# Antibody mutations against a DUF1659 domain-containing protein

Target, a DUF1659 domain-containing protein from Oscillospiraceae: MDIEYLLKKSCISLEGQAFTTYGIAAVELRSRKTQFEITDVSLDKAFVSNLVKILNSSKIEICHFSEVVTDELNK

Starting antibody Fv, numbered sequentially along each chain: VH: QVQLVQSGAEVKKPGASVKVSCKAFGYTFTDYYIHWVRQAPGQGLEWVGWINPKVGITNYAQKFQGRVTMTRDTSISTAYMELSRLRSDDTAVYYCARSLRLYLGFTIWGQGTMVTVSS VL: DIQMTQSPSSVSASVGDRVTIACRASESVNKYLNWYQQRPGKAPQLLIYAASNLQSGVPSRFSGSGSGTDFTLTINSLQPEDFATYYCQQSYRHRYTFGGGTKLEIK

Predicted structure:
């Protein structure tokens, strides 16, 4: 029931170059298990960090997680 | 053989909607973004938007906000782009293309779907 | 949105020539700039990703350089099959944009 949203860093290496992107994991606090994860949301760490802040401060239900991400990307 | 196969040409009247399909073959559909790019006759390329098929999140170019909807059906490895309230300047070839990551290029392209909007 | 300006809009060159095409972004796109080739009547094909990385299967006569706002595509020893239109495209911001294209005509 209680969800905390966490920033998730991803890195890949292509042709010796590192590429970093940021995603978000939805973690249930009682079980400490990741319930859902959206990887590769943006290259912009500040944007994704702000999105995490919005998700947590508004206590967004996990069933609306993808919708909120889509809404913020399209602003 | 990795490929994207698009639905056939469409002829529409102004004010109608069109829905173009893009079926993926030879790879795991949910591992790649699907982008939609259009090209009016004799003109350059214009990005319309992308969908992440795994989770269904989308991002659209500003000029298409409110008129475009991108969806997918993962059970048949197919992405869709629907454009509503068509007008004559929407006449273009519509391509789907995939990318592994948002910041990487579009590695595989569909054959294109001609959409003609005329009265 | 980031505006991408290509120059020249068209160029004529001979087989064996070296051709350079420029792309300028209205604000920094870091290294996240891709190049595409589109032959007449065909879908575009990726040539270069992340400014300078050659896509698999692309001939080594193609190369890309630049970062920030200024980028170039270079074709060494132009071949007849290189007759096409070339597009740059930024993938740095959420909303991607293409350059206007450069048509390469073979003399």
């Amino acid at each position: 029931m209680d969800i905390e949203y966490l920033l998730k860093k991803s890195c890949i290496s292509l042709e010796g170059q590192a590429f970093t992107t940021y995603g978000i994991a939805a973690v249930e606090l009682r079980s400490r298990k990741t319930q859902f994860e959206i990887t590769d949301v943006s290259l912009d760490k500040a944007f994704v960090s702000n999105l995490v802040k919005i998700l947590n401060s508004s206590k967004i239900e996990i069933c609306h997680f993808s919708e909120v991400v889509t809404d913020e990307l399209n602003k | 053989q990795v490929q994207l196969v698009q639905s056939g040409a469409e002829v529409k009247k102004p004010g109608a909607s069109v829905k173009v399909s893009c079926k993926a073959f030879g790879y795991t559909f949910t591992d790649y973004y699907i982008h939609w790019v259009r090209q009016a006759p004799g003109q350059g390329l214009e990005w319309v938007g992308w969908i992440n098929p795994k989770v269904g999140i989308t991002n659209y170019a500003q000029k298409f906000q409110g008129r475009v909807t991108m969806t997918r059906d993962t059970s048949i490895s197919t992405a869709y782009m629907e454009l509503s309230r068509l007008r004559s300047d929407d006449t273009a070839v519509y391509y789907c293309a995939r990318s592994l990551r948002l910041y990487l290029g579009f590695t595989i392209w569909g054959q294109g779907t001609m959409v003609t909007v005329s009265s | 949105d980031i505006q991408m300006t290509q120059s020249p809009s068209s160029v004529s060159a001979s087989v064996g020539d070296r051709v350079t095409i420029a792309c300028r972004a209205s604000e920094s796109v870091n290294k996240y700039l891709n190049w595409y080739q589109q032959r007449p009547g065909k879908a575009p094909q990726l040539l270069i990703y992340a400014a300078s990385n050659l896509q698999s299967g692309v001939p080594s006569r193609f190369s890309g350089s630049g970062s920030g706002t200024d980028f170039t595509l270079t074709i060494n020893s132009l071949q007849p099959e290189d007759f096409a239109t070339y597009y740059c495209q930024q993938s740095y911001r959420h909303r991607y944009t293409f350059g206007g294209g450069t048509k390469l005509e073979i003399k």

All structures and binding effects here are computed predictions, not experimental measurements.

## The heavy and light CDR3 loops

Q: Heavy Tyr103 rests against target Ile12, Phe19, Thr21 and Leu43. What does Tyr103→Phe do?

A: Predicted binding is about the same, so the starting design remains the template, the running best against which each mutant is compared. Phe keeps these contacts except Ile12, suggesting that the hydroxyl is dispensable.

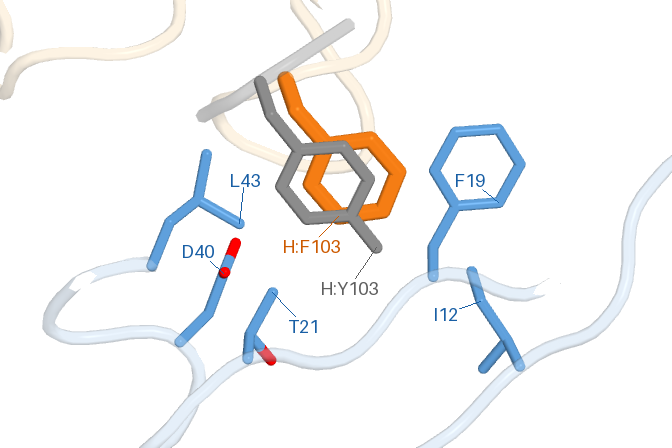
Heavy Tyr103→Phe, old side chain gray and new orange, with target Ile12, Phe19, Thr21 and Leu43 in blue. The close-ups each come from a single predicted structure, whose polar contacts are dashed; the discussion ignores those that don't recur across predictions.

Q: Beside that tyrosine, heavy Leu102 touches target Asp40 and forms a backbone hydrogen bond with it. How does heavy Leu102→Val/Tyr103→Trp fare?

A: It is predicted to impair binding. Val preserves the Asp40 contacts, while Trp trades target Thr21 for Leu14 and hydrogen-bonds to Asp40. Light His94 loses target Phe47. Neither mutation can be blamed alone.

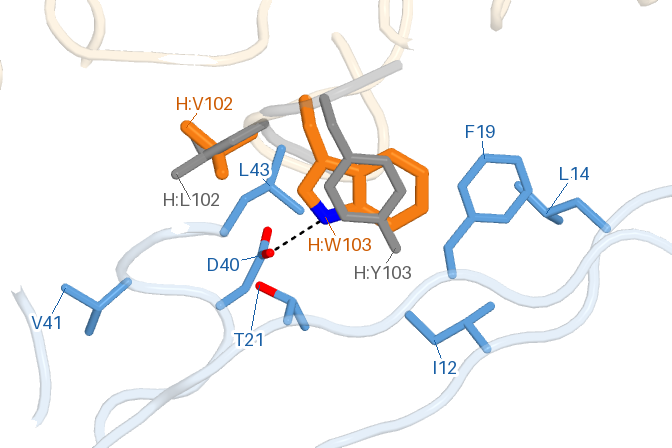
Heavy Leu102→Val/Tyr103→Trp with target Leu14, Phe19, Thr21 and Asp40.

Q: Light His94 lies against target Phe47 and Leu73. What follows from His94→Thr?

A: Binding is predicted to suffer. Thr makes no lasting target contact, probably because it is too short to reach these hydrophobic helix residues.

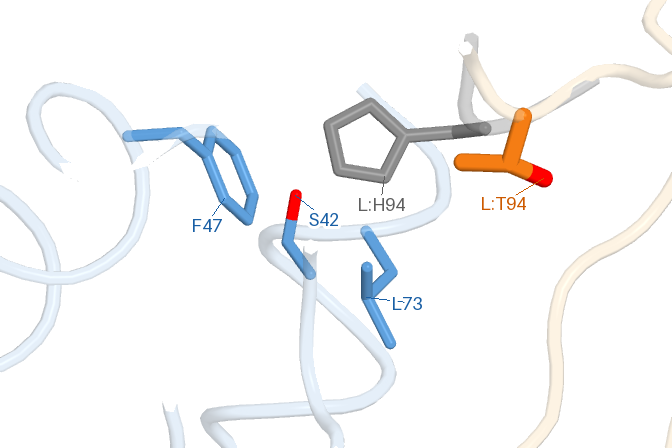
Light His94→Thr with target Phe47 and Leu73.

## Heavy CDR2 and the surface near target Ile12

Q: Heavy Ile57 contacts target Ile38, Ser66 and Val69, while heavy Arg101 grazes Ile12 and Asp40. What about Ile57→Val/Arg101→Phe?

A: The pair is predicted to improve binding, and this mutant becomes the template. Val keeps the same partners, Phe settles against Ile12 and Asp40, and heavy Asn59 gains target Leu73. Closer packing may explain the gain, but neither mutation is isolated.

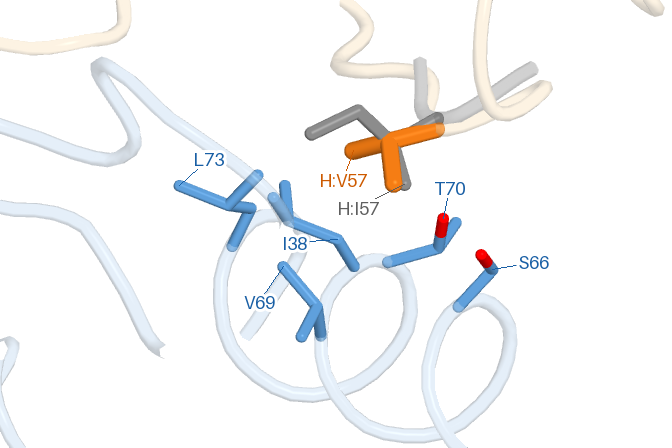
Heavy Ile57→Val with target Ile38, Ser66 and Val69.

Q: Heavy Val57 now sits against target Ile38, Ser66 and Val69. What does Val57→Lys do?

A: It is predicted to impair binding severely. No reliable bound arrangement emerges; a long, charged side chain probably fits poorly in this largely nonpolar spot.

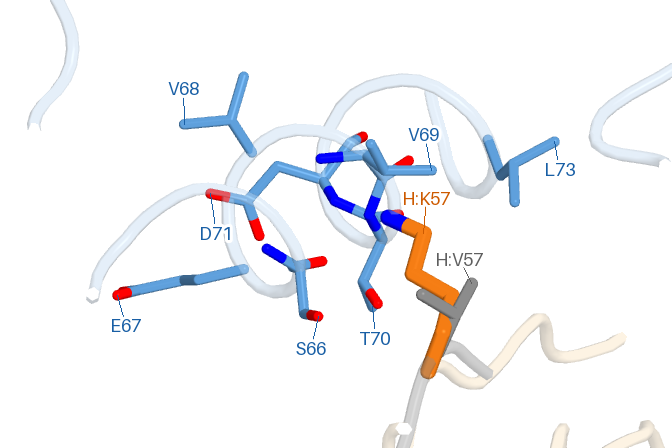
Heavy Val57→Lys, overlaid on the template's pose, with target Ser66, Val69 and Leu73.

Q: Heavy Phe101 touches target Ile12 and Asp40. How does Phe101→Lys compare?

A: Predicted binding hardly moves, and Phe stays. Lys touches only Ile12, perhaps through its hydrocarbon stem, so a ring seems unnecessary. No salt bridge to Asp40 appears.

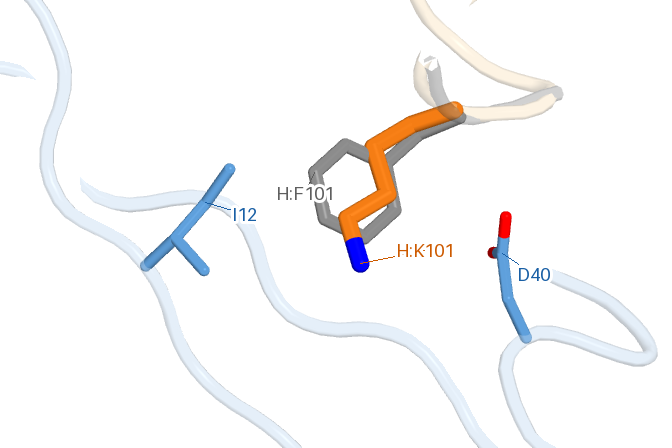
Heavy Phe101→Lys with target Ile12 and Asp40.

Q: Heavy Phe101 meets target Ile12 and Asp40, and light Lys31 leans on target Phe19. What comes of heavy Phe101→Arg/light Lys31→Ile?

A: Together they are predicted to impair binding. Arg retains Ile12 and Asp40, but Ile only brushes target Gln17 and Phe19. Looser Phe19 packing could contribute, though the mutations' effects cannot be separated.

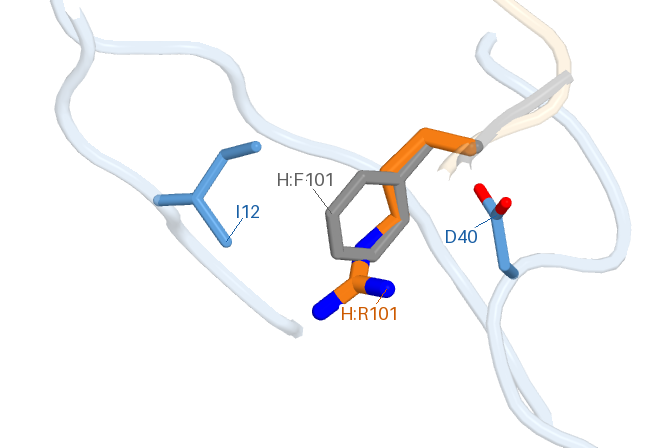
Heavy Phe101→Arg with target Ile12 and Asp40.

Q: Heavy Gly56 makes glancing contact with target Thr70. What happens with Gly56→Tyr?

A: Binding is predicted to improve, and Tyr56 joins the template. It merely skims target Ser66 and Thr70, so the contacts do not explain the gain.

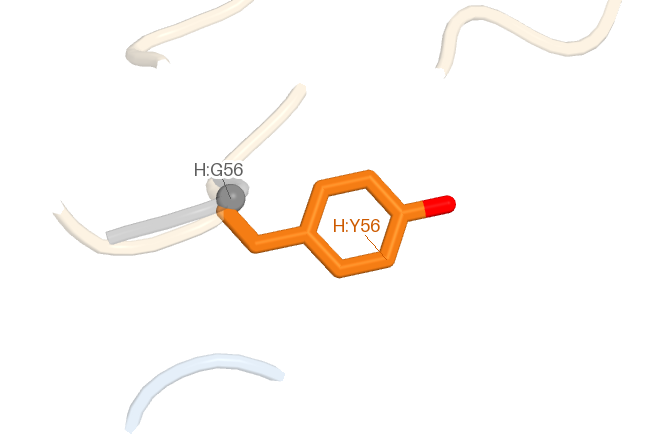
Heavy Gly56→Tyr, with no target residue near enough to draw.

## The target's Phe19 patch and helix face

Q: In this template, heavy Tyr103 contacts target Phe19, Thr21 and Leu43. What does Tyr103→Arg do?

A: A large loss of binding is predicted. The antibody cannot be placed with confidence, plausibly because a charge replaces a ring on a mostly hydrophobic patch.

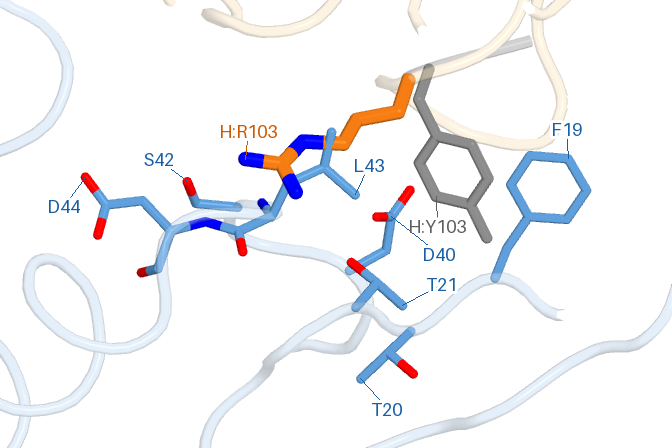
Heavy Tyr103→Arg, overlaid on the template's pose, with target Phe19, Thr21 and Leu43.

Q: Light Tyr32 also covers target Phe19 and Leu43. How does Tyr32→Ser fare?

A: This mutation is predicted to impair binding. Ser scarcely reaches Leu43, heavy Tyr103 loses target Thr21, and light Lys31 loses target Ala18 and Phe19. The ring probably supports its neighbours as well as covering the patch.

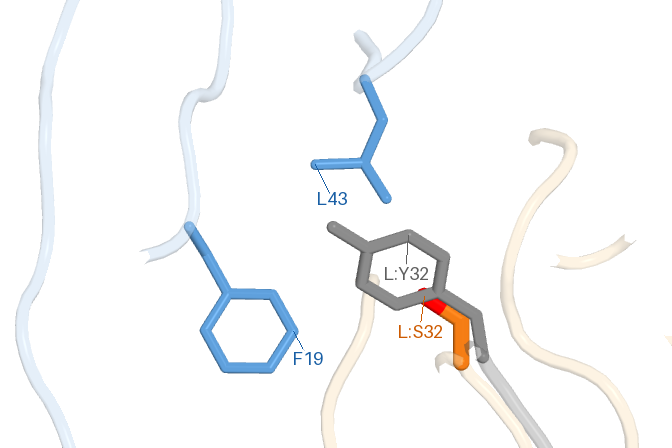
Light Tyr32→Ser with target Phe19 and Leu43.

Q: What does heavy Val57→Gln do at the contact with target Ile38, Ser66 and Val69?

A: Predicted binding falls sharply, with no dependable pose. Gln is uncharged yet fares like Lys, suggesting that length or polarity is enough to cause trouble.

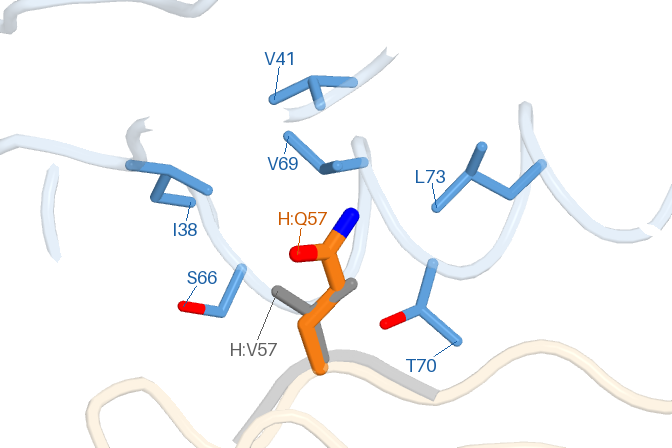
Heavy Val57→Gln, overlaid on the template's pose, with target Ile38, Ser66 and Val69.

Q: Heavy Tyr33 presses against target Asp40, hydrogen-bonding to its side chain and backbone, while heavy Val57 meets Ile38, Ser66 and Val69. What about Tyr33→Asn/Val57→Leu?

A: The combination is predicted to impair binding. Asn hardly reaches Asp40, and Leu exchanges target Ile38 for Leu73. Light Lys31 and His94 also lose hydrogen bonds to the target backbone. Either mutation could be responsible.

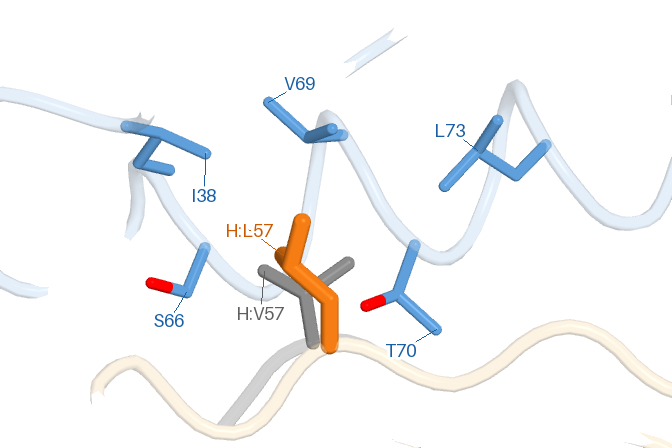
Heavy Val57→Leu with target Ile38, Val69 and Leu73.

Q: Heavy Val55 touches target Phe36 and Ile38, and its backbone hydrogen-bonds to Ser66. What follows from Val55→Trp?

A: Weaker binding is predicted. Trp keeps those contacts, adds target Glu37 and Thr39, and hydrogen-bonds to the Glu37 backbone. These contacts do not explain the loss, although accommodating the bulk may carry a cost.

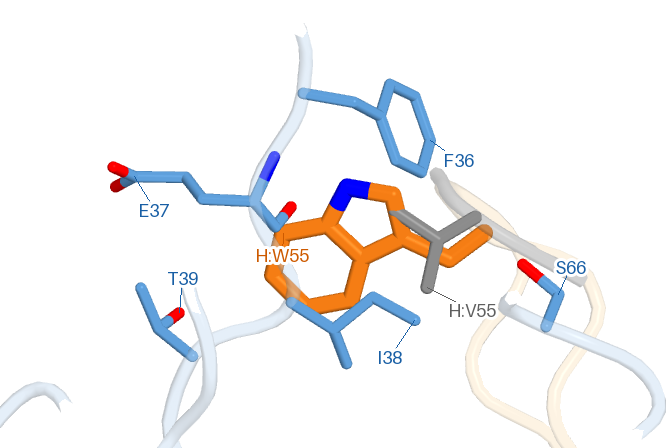
Heavy Val55→Trp with target Phe36, Glu37, Ile38 and Thr39.

## Around target Leu43 and Asp40

Q: Heavy Tyr103 still touches target Phe19, Thr21 and Leu43. What does Tyr103→Phe do with heavy Tyr56, Val57 and Phe101 present?

A: Here it is predicted to improve binding, and it enters the template. Phe adds target Ile12, which Tyr reached in the starting design but no longer does. That may be why the same mutation was neutral earlier: its effect depends on its surroundings.

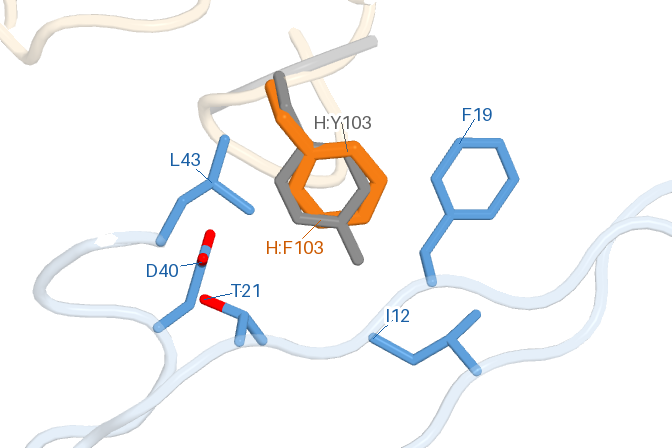
Heavy Tyr103→Phe with target Ile12, Phe19, Thr21 and Leu43.

Q: Light Tyr32 lies over target Phe19 and Leu43. How does Tyr32→Gln compare?

A: It is predicted to impair binding greatly. Gln hydrogen-bonds to target Ser42 and the Leu43 backbone but leaves Phe19. The pose shifts, and heavy Tyr33 loses target Asp40. As with Ser, removing the ring appears to unsettle other contacts.

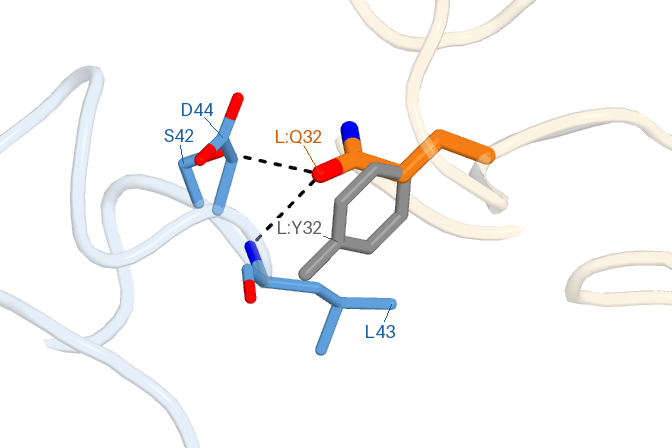
Light Tyr32→Gln, with the template overlaid on the mutant's pose, beside target Ser42, Leu43 and Asp44.

Q: Heavy Tyr33 both touches and hydrogen-bonds to target Asp40. What happens with Tyr33→Phe?

A: Predicted binding is essentially unchanged, and Tyr stays. Phe keeps the packing without the hydrogen bonds, which suggests that they add little net benefit.

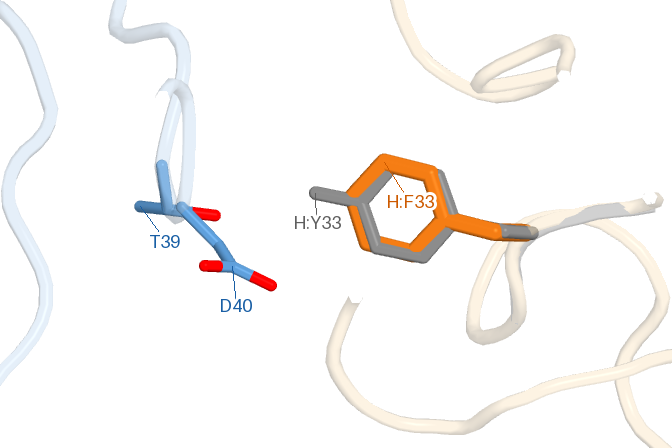
Heavy Tyr33→Phe with target Thr39 and Asp40.

Q: Heavy Leu102 contacts target Asp40, while light His94 touches target Phe47 and Leu73 and bonds to the latter's backbone. What comes of heavy Leu102→Lys/light His94→Leu?

A: Binding is predicted to be badly impaired. Without a trustworthy pose, the contacts offer no explanation, and either the added charge or the lost histidine could matter.

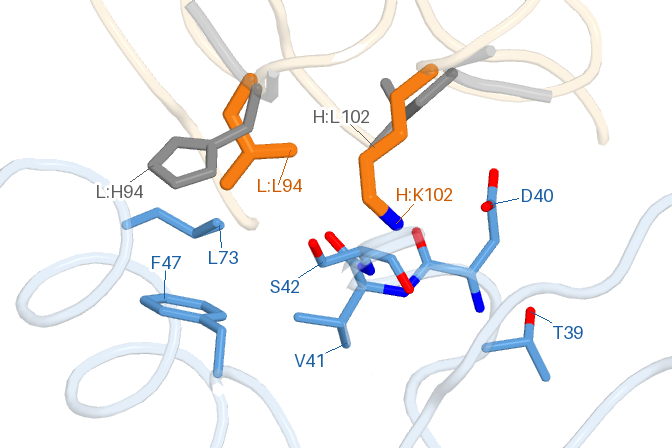
Heavy Leu102→Lys/light His94→Leu, overlaid on the template's pose, with target Asp40, Phe47 and Leu73.

Q: Light Lys31 leans on target Phe19 and hydrogen-bonds to the Ala18 backbone. What does Lys31→Met do?

A: Predicted binding holds level, and the template keeps Lys. Met retains only Phe19, so a long side chain reaching that ring may matter more than the charge or hydrogen bond.

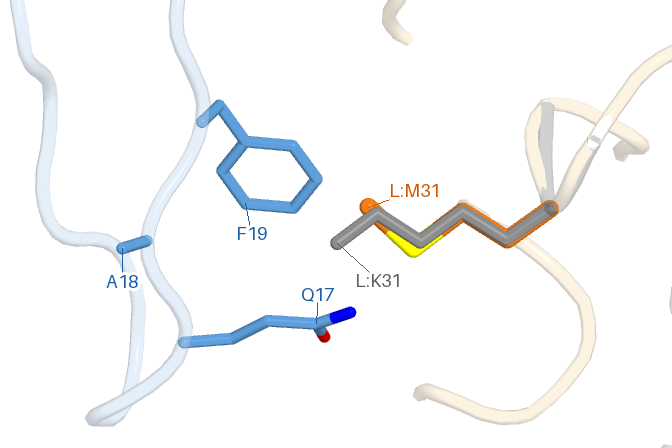
Light Lys31→Met with target Gln17, Ala18 and Phe19.

## The whole interface

The best design carries heavy Gly56→Tyr/Ile57→Val/Arg101→Phe/Tyr103→Phe and is predicted to bind far better than the starting antibody.

Its sequence: VH: QVQLVQSGAEVKKPGASVKVSCKAFGYTFTDYYIHWVRQAPGQGLEWVGWINPKVYVTNYAQKFQGRVTMTRDTSISTAYMELSRLRSDDTAVYYCARSLFLFLGFTIWGQGTMVTVSS VL: DIQMTQSPSSVSASVGDRVTIACRASESVNKYLNWYQQRPGKAPQLLIYAASNLQSGVPSRFSGSGSGTDFTLTINSLQPEDFATYYCQQSYRHRYTFGGGTKLEIK

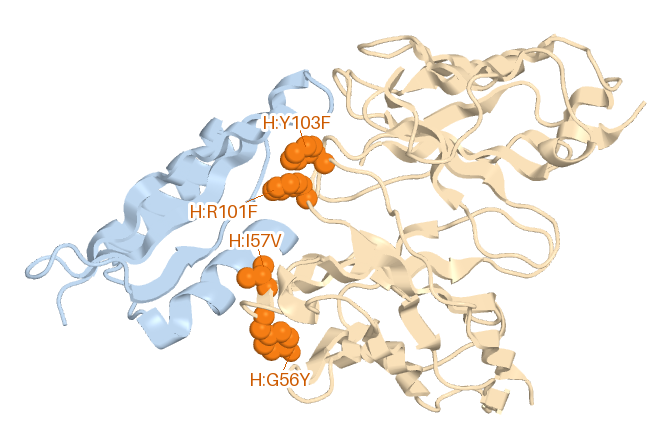
The whole complex, target pale blue and antibody pale orange, with side chains that differ from the start as orange spheres.

The predictions favor aromatic rings over target Phe19 and Leu43, namely Phe at heavy 103 and Tyr at light 32, with Lys or Met alongside at light 31. Near target Ile38, they favor compact, nonpolar Val at heavy 55 and 57, and Tyr at heavy 56 for unclear reasons. Light His94 suits target Phe47 and Leu73. Around target Asp40 and Ile12, heavy 33 accepts Tyr or Phe, and heavy 101 accepts Phe or Lys. Heavy Leu102 is retained, though it is never varied alone.

The predictions disfavor Lys or Gln at heavy 57, Arg at heavy 103, Trp at heavy 55, and polar side chains lacking a ring at light 32 or 94. Overall, they favor well-fitted packing over extra bulk or additional hydrogen bonds.